Designing a small protein binder against a peroxiredoxin

This site posed a problem of mixed chemistry. Hydrophobic side chains on a helix lay near charged groups and a strand with backbone available for hydrogen bonding. A binder had to cover the nonpolar surface while finding partners for any polar groups it took away from water. The target was a peroxiredoxin from the Terrabacteria group of bacteria, possibly a single domain of it, and the binder was an 88-residue miniprotein.

Target sequence: MTGKAVISLTTGLEDPERVTVAFLVAVGAAEEGRPTLMFLTKEAVRLVVPGTATGTACTGCPPLETLMKRYRAAGGTYLACPICVDAKGLDGTGFIDGAEVGGTVPMWRWIGDEGATTFSY

Starting binder: SDEMIAKLPPETREAFARFAEKVAEVRARAASSSSSSSGTTTTVEFSRKEMNRIVELAEKDPKAQAVFNDLWERLMAAGPLEIVFSSS

This is the structural model for those sequences.
């Protein structure tokens, strides 16, 4: 019995369709009232840099920026792995609203006693 | 992962070896069930005590944190999971 969802996303805009699918799942979970976390590693950490999602739109899907707005409006949050953030020279203090720097330790603590349903992209 | 785990201190190695075995078991079970048309989520039960220990060790030791990251990635590759915790 758990309401929480974790979407683990390692892919960035080198594969915009995979990213879009991940956000469709994340939006679906968050809009159903689940506490939802996107755990970002590798290239996916770039997605929480302001402006990165602008202009990404896969055929037949809402624009990525629209999905990200819906996700945040539904209470969705992000953790961006600090090793990946550092490796890419990113400044974690400038990330979009709802995004923080954090690895597997704060992610596991976020899951807490309640558990979670997980998805990976 | 075996090579990464072997480089850990003895007490850390034992805890992460048990976690790695659990991950492998879950991946094998998920692979079996992926051919089913009903419910694709694999339920995985973790000991609360063991997972609290894993988290503590990963906070203290960058090598353990790297192992935790790797095993998490491997666990997630099993497909959708339902993570639950036992009281022991």
């Amino acid at each position: 019995m758990t309401g929480k969802a974790v979407i683990s996303l390692t892919t960035g805009l080198e594969d915009p369709e995979r990213v879009t699918v991940a956000f469709l799942v994340a939006v679906g979970a968050a809009e159903e009232g689940r506490p939802t976390l996107m755990f970002l590693t590798k290239e996916a950490v770039r997605l929480v840099v302001p402006g990165t999602a602008t202009g990404t739109a896969c055929t037949g899907c809402p624009p990525l920026e629209t999905l990200m707005k819906r996700y945040r409006a539904a209470g969705g949050t992000y953790l961006a792995c600090p090793i990946c953030v550092d490796a890419k020279g990113l400044d974690g203090t400038g990330f979009i609203d709802g995004a923080e720097v954090g690895g597997t330790v704060p992610m596991w603590r976020w899951i807490g006693d309640e558990g979670a349903t997980t998805f990976s992209y | 992962s075996d090579e990464m785990i072997a480089k850990l201190p003895p007490e850390t190695r034992e805890a992460f070896a048990r976690f790695a075995e659990k991950v492998a078991e879950v991946r094998a079970r998920a692979a079996s069930s992926s051919s089913s048309s009903s419910g694709t989520t694999t339920t995985v039960e973790f000991s609360r005590k063991e997972m609290n220990r894993i988290v503590e060790l990963a906070e203290k030791d960058p090598k353990a944190q790297a192992v935790f990251n790797d095993l998490w990635e491997r666990l997630m590759a099993a497909g959708p999971l339902e993570i639950v915790f036992s009281s022991s």

All structures and binding effects described here were computed, and none was measured.

At the start, the binder's third and fourth helices and both of its strands gathered side chains around the target's Trp108. The binder's second strand also paired with the target's backbone at Ala116 and Thr118. Each round applied one or two changes to the parent, meaning the best design up to that point, and was judged against it.

Round 1. V55L with E56D was predicted to stabilize the complex. Both positions lay on the binder's third helix. Val55 had packed against the target's Val105 and Trp108, and the longer leucine reached Arg109 as well. Glu56 had lacked a steady partner, whereas Asp56 formed a salt bridge with that arginine. The binder's Leu75 also settled onto Trp108, while its Phe85 lost the target's Ile111. Wider packing, the new charge pair or both may have helped. This design became the parent.

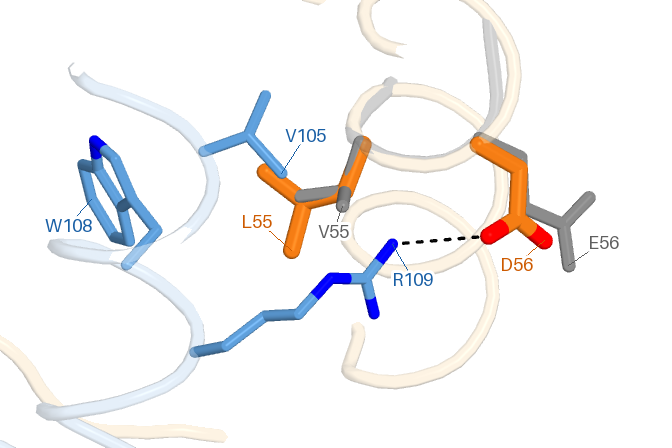
V55L and E56D beside the target's Val105, Trp108 and Arg109, with old side chains in gray, new ones in orange and target residues in blue. Dashes in these pictures mark polar contacts in a single prediction; the text counts only contacts that most of the models share.

Round 2. E82M left predicted affinity essentially unchanged. On the binder's second strand, Glu82 had lain against the target's Thr117 and hydrogen bonded to it, while methionine only grazed Ala116 and Thr117. That bond seemed dispensable, perhaps because water can serve an exposed polar group about as well. The parent was kept.

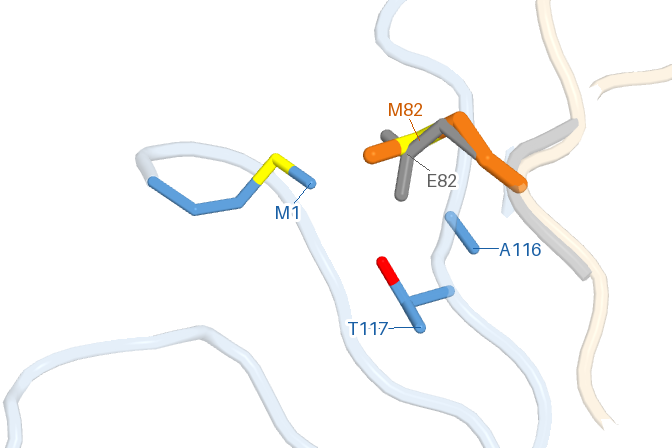
E82M with the target's Met1, Ala116 and Thr117.

Round 3. With L75E and E82V together, predicted affinity was far lower, and the binder could not be placed reliably. In the parent, Leu75 on the fourth helix had rested on the target's Trp108, and Glu82 had bonded to Thr117. Forcing a carboxylate into hydrophobic packing was a plausible cause, although the valine's share could not be separated. Neither change was retained.

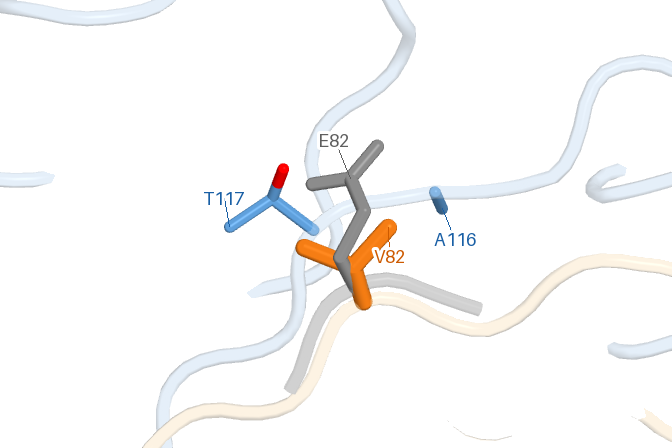
E82V near the target's Ala116 and Thr117.

Round 4. N69H raised predicted affinity. Asn69, on the binder's fourth helix, had hydrogen bonded to the target's Thr104; histidine instead packed against Thr41 in a target loop. The binder's Trp72 gained contact with the target's Val6, and its Gln65 lost a hydrogen bond to Thr104. The ring apparently offered enough packing to outweigh the lost bonds. His69 was carried forward in the new parent.

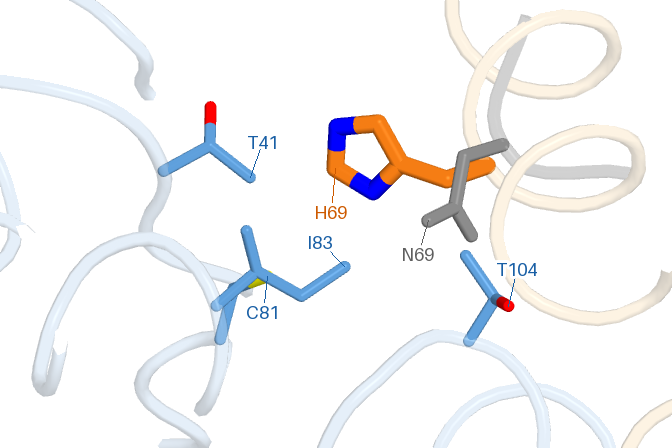
N69H among the target's Thr41, Cys81, Ile83 and Thr104.

Round 5. E82P was predicted to destabilize the complex severely, and no trustworthy binding mode emerged. Losing the bond from the binder's Glu82 to the target's Thr117 could hardly explain this, since methionine had been tolerated. Proline, however, lacks a backbone NH and restricts the chain's geometry. It probably distorted the strand between the binder's Leu81 and Ile83, both of which paired with the target's backbone. The parent stayed.

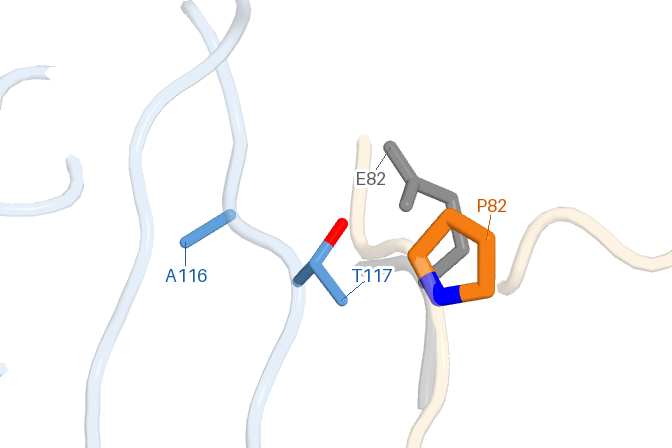
E82P beside the target's Ala116 and Thr117.

Round 6. Combining R48N and M76L gave much lower predicted affinity and left the binder's position uncertain. Arg48, on the third helix, had formed a salt bridge with the target's Asp113 and a hydrogen bond to the backbone of Gly112. Asparagine has neither its charge nor its reach. Met76, on the fourth helix, had packed against the target's Ser8 and Thr118, where a branched leucine might fit differently. Either change could have been responsible, and both were dropped.

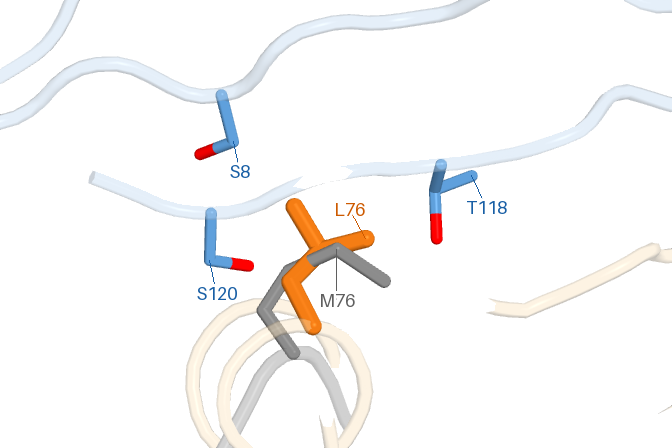
M76L with the target's Ser8, Thr118 and Ser120.

Round 7. L55N with A58V was predicted to destabilize the complex greatly, with no dependable placement of the binder. Leu55 had covered the target's Trp108 and Arg109, while Ala58, a turn further along the helix, had only brushed Val105. A polar amide would be a poor substitute on the tryptophan, and valine adds bulk while suiting helices less well than alanine. The two effects could not be told apart, and the parent remained.

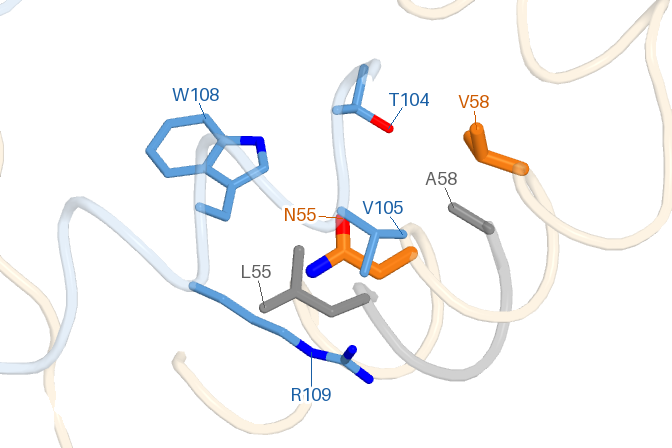
L55N and A58V facing the target's Thr104, Val105, Trp108 and Arg109.

Round 8. H69F made no appreciable difference to predicted affinity. Phenylalanine kept the histidine's contact with the target's Thr41 and added Cys81 and Thr104, while the binder's Met76 gained a backbone hydrogen bond to the target's Ser120. The extra contacts brought no clear benefit, suggesting that either ring could fill this position. His69 stayed.

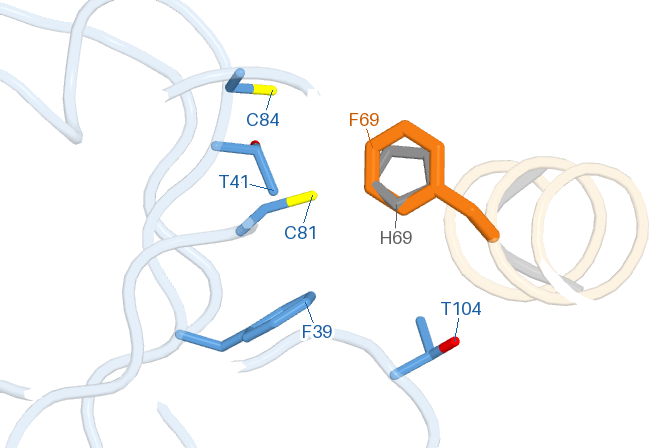
H69F among the target's Phe39, Thr41, Cys81, Cys84 and Thr104.

Round 9. Predicted affinity was lower with I83L. On the binder's second strand, leucine packed on the target's Trp108 and Thr118 and paired with the backbone of Ala116, just as isoleucine had. The binder's Phe85 lost contact with the target's Asp113, and the bond from Met76 to Ser120 appeared again. These contacts did not clearly explain the decline, though isoleucine's branching near the backbone generally suits strands better. Ile83 was kept.

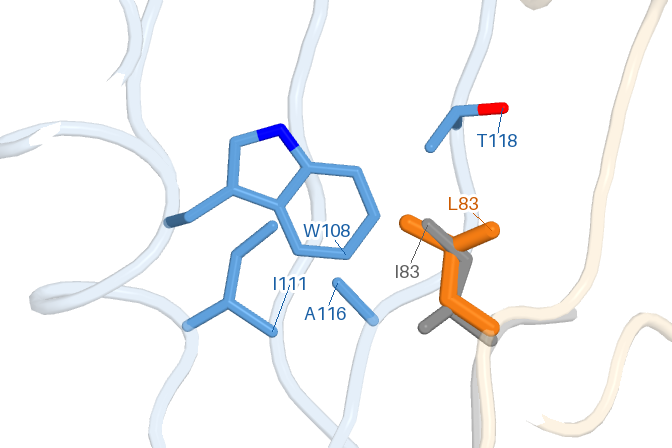
The binder's I83L with the target's Trp108, Ile111, Ala116 and Thr118.

Round 10. M76L paired with F85N was predicted to destabilize the complex by a wide margin. Leu76 preserved the packing on the target's Ser8 and Thr118 and made the backbone bond to Ser120. Phe85, on the second strand, had covered the target's Trp108, Asp113 and Gly115; asparagine touched Asp113 and bonded to the backbone of Gly112, but left the tryptophan. Despite some new packing elsewhere, the binder's Arg48, Trp72 and Leu75 lost their respective contacts with Gly112, Val6 and Trp108. Removing the ring seemed the likelier cause, but M76L had now featured in two steep declines and could not be cleared. The parent was retained.

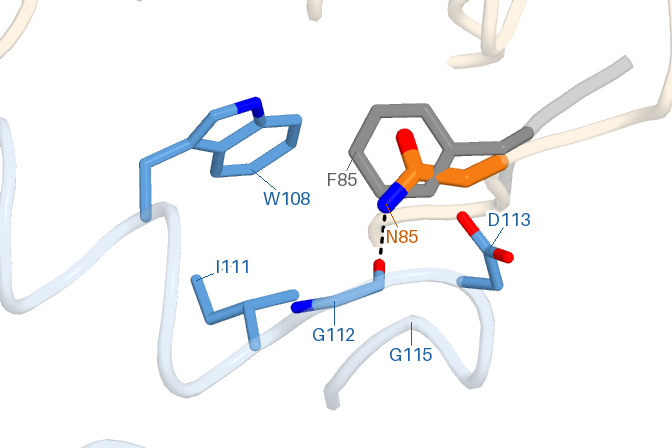
F85N beside the target's Trp108, Ile111, Gly112, Asp113 and Gly115.

Round 11. F68Y and L81M together lowered predicted affinity drastically, and the modelled arrangement became unreliable. Phe68, on the fourth helix, had packed against the target's Thr104, Val105 and Trp108, where an added hydroxyl might be crowded or lack a partner. Leu81 had bonded to the target's Thr118 through its backbone, which methionine could also do, although its side chain might alter the binder's own packing. The cause remained unresolved, and neither change was kept.

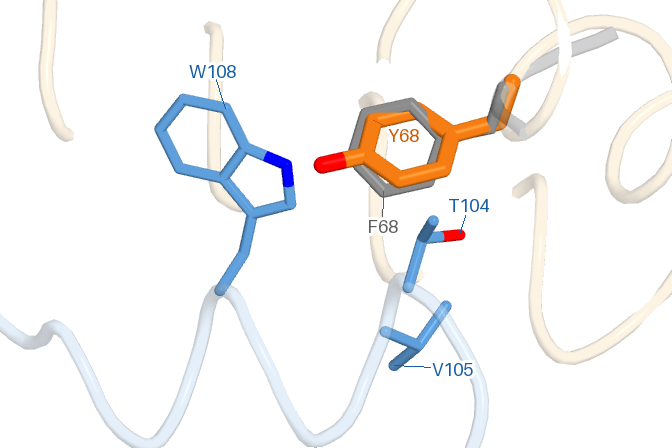
F68Y, laid onto the parent's pose, with the target's Thr104, Val105 and Trp108.

Round 12. For E82D, predicted affinity was about the same. The shorter acid still hydrogen bonded to the target's Thr117. Together with methionine and proline, it suggested that this binder position was fairly permissive as long as the strand's backbone was preserved. Glu82 remained.

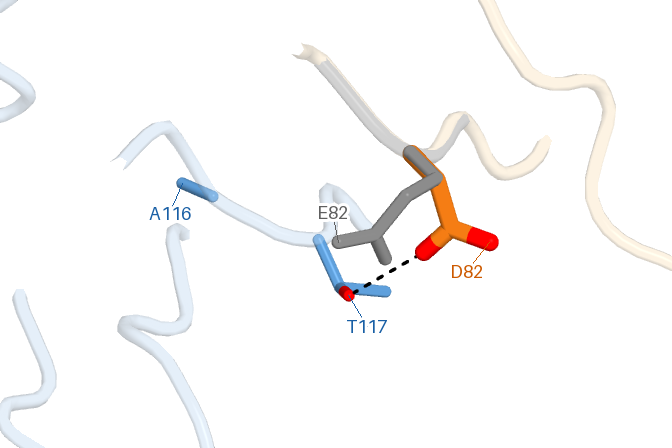
E82D next to the target's Ala116 and Thr117.

Round 13. Q65D with F68L, both on the fourth helix, gave higher predicted affinity. Asp65, like the glutamine before it, made only glancing contact near the target's Thr104 and Val105. Leu68 kept the packing on Thr104 and Trp108 but gave up Val105, and the binder's Met76 formed its backbone bond to Ser120. A smaller side chain may have let the helix seat better, but the contacts offered no clear explanation and neither change was tested alone. Both entered the new parent.

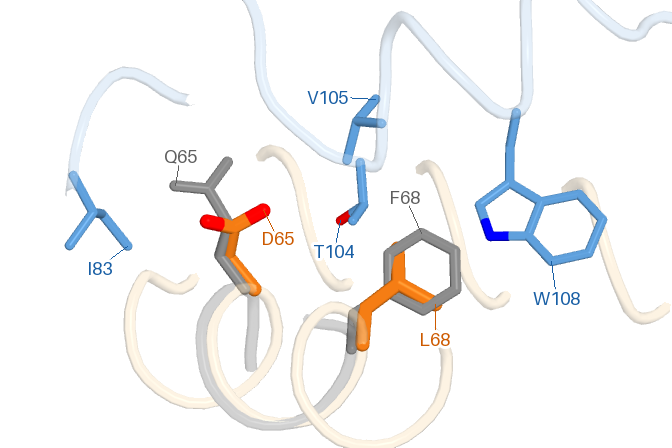
Q65D and F68L with the target's Ile83, Thr104, Val105 and Trp108.

Round 14. A28R with V44A was predicted to be neutral. These positions, on the binder's second helix and first strand, had no steady contact with the target before or after. The binder's Ile83 gained packing on Ile111 and its Arg48 lost packing on Asp113, with no evident net effect. The parent stood.

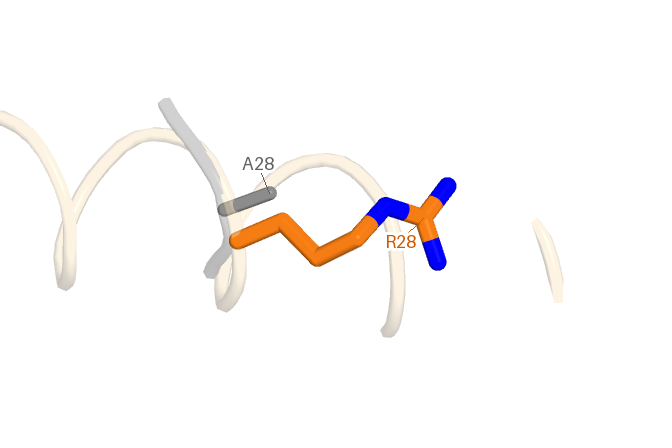
A28R, with no target residue close enough to be drawn.

Round 15. Predicted affinity held steady with K22E and A77G. Neither position, on the binder's second and fourth helices respectively, engaged the target in either design. That probably explained why a charge reversal and a more flexible backbone were tolerated. Neither was adopted.

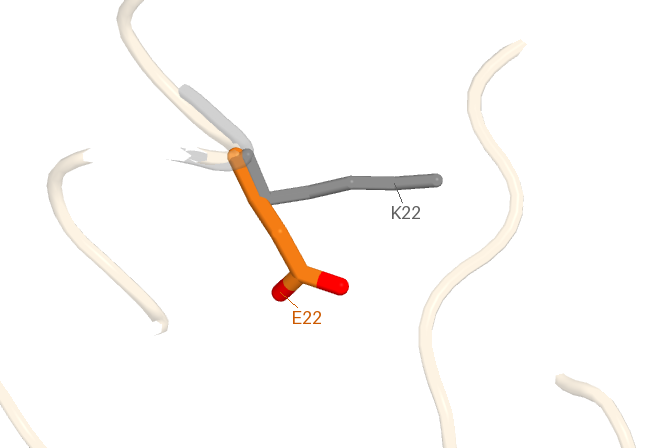
K22E, with no target residue near enough to show.

Round 16. F19H with E73I was predicted neither to stabilize nor to destabilize the complex appreciably. Phe19, on the second helix, had just brushed the target's Trp108, and histidine made no steady contact. On the fourth helix, Glu73 had by now only a faint contact with the target's Lys42, and isoleucine grazed Thr10 and Thr41. The binder's Trp72 picked up Ile111. Such marginal positions apparently mattered little, and the parent was kept.

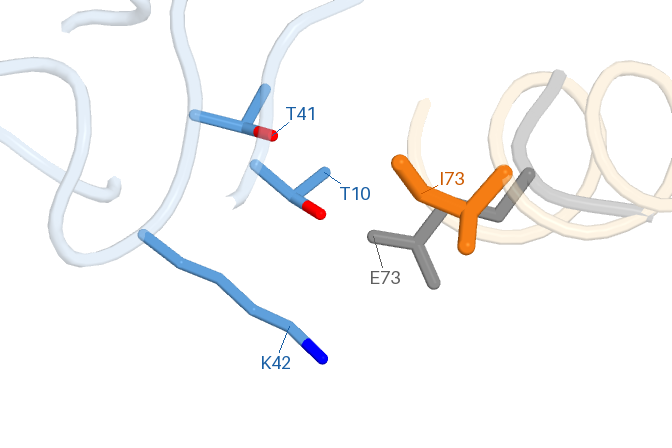
E73I near the target's Thr10, Thr41 and Lys42.

Round 17. L55S with E82V was predicted to destabilize the complex. The small, polar Ser55 scarcely reached the target's Val105, Trp108 and Arg109, all of which leucine had covered. Val82 lost the bond to Thr117, while the binder's Phe85 regained Ile111. Since methionine had shed the Thr117 bond without penalty, lost packing at position 55 was the likelier cause, although valine was never tested alone. Both changes were discarded.

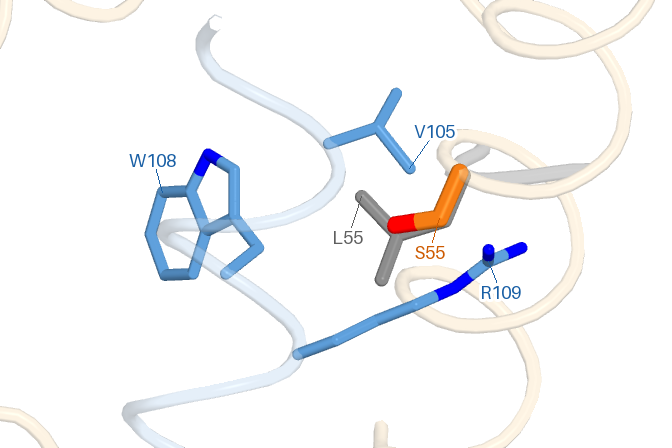
L55S facing the target's Val105, Trp108 and Arg109.

Round 18. S38N and E45V left predicted affinity much as it was. They lay in a binder loop and the first strand, and neither old nor new side chains steadily touched the target. The binder's Arg48 lost packing on Asp113, at no apparent cost. The parent was unchanged.

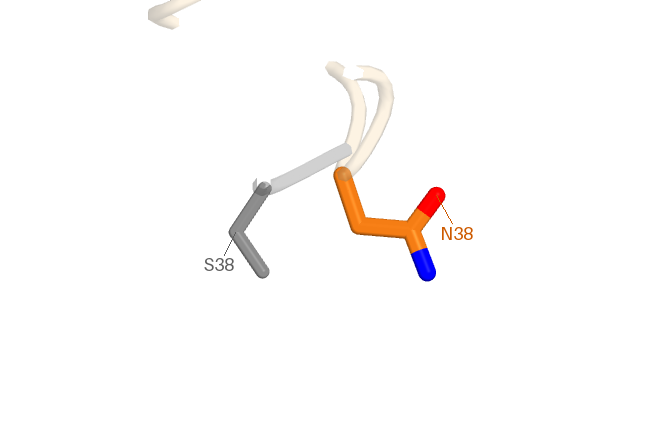
S38N, with no target residue within drawing range.

The best design overall came from round 13 and carried V55L, E56D, Q65D, F68L and N69H. Its predicted affinity was far higher than that of the starting binder, and its interface was modelled with confidence.

Final binder: SDEMIAKLPPETREAFARFAEKVAEVRARAASSSSSSSGTTTTVEFSRKEMNRILDLAEKDPKADAVLHDLWERLMAAGPLEIVFSSS

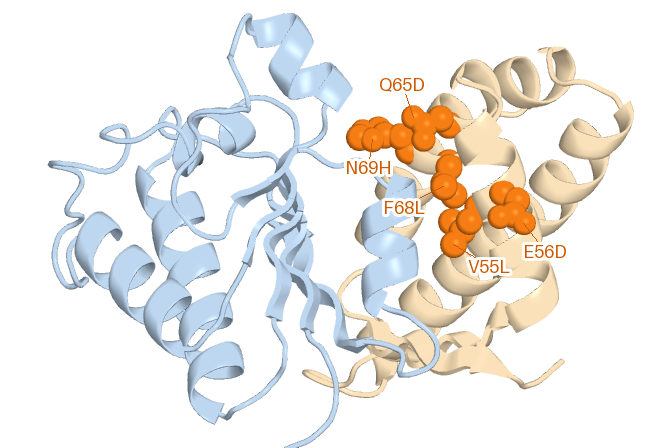
The whole final complex, with the target in pale blue, the binder in pale orange and side chains that differ from the start as orange spheres.

The predictions favored a hydrophobic enclosure around the target's Trp108, built from the binder's Phe46, Met51, Leu55, Leu68, Trp72, Leu75, Ile83 and Phe85. Trp72 and Met76 extended this cover onto the target's strands. The best design had leucine at 55 and 68, isoleucine was preferred to leucine at 83, and either histidine or phenylalanine served at 69, against the target's Thr41. At the rim, opposite charges met: the binder's Asp56 and Glu59 paired with Arg109, and its Arg48 with Asp113. Binder residues 81 to 83 supplied a regular strand to pair with the target's Ala116 and Thr118, with some freedom of side chain at 82.

The clearest thing to avoid was proline in that strand. Designs with polar or charged residues at 55, 75 or 85, tyrosine at 68, asparagine at 48 or leucine at 76 also had lower predicted affinity, though each was tested only alongside another change. Changes away from the interface offered no predicted gain.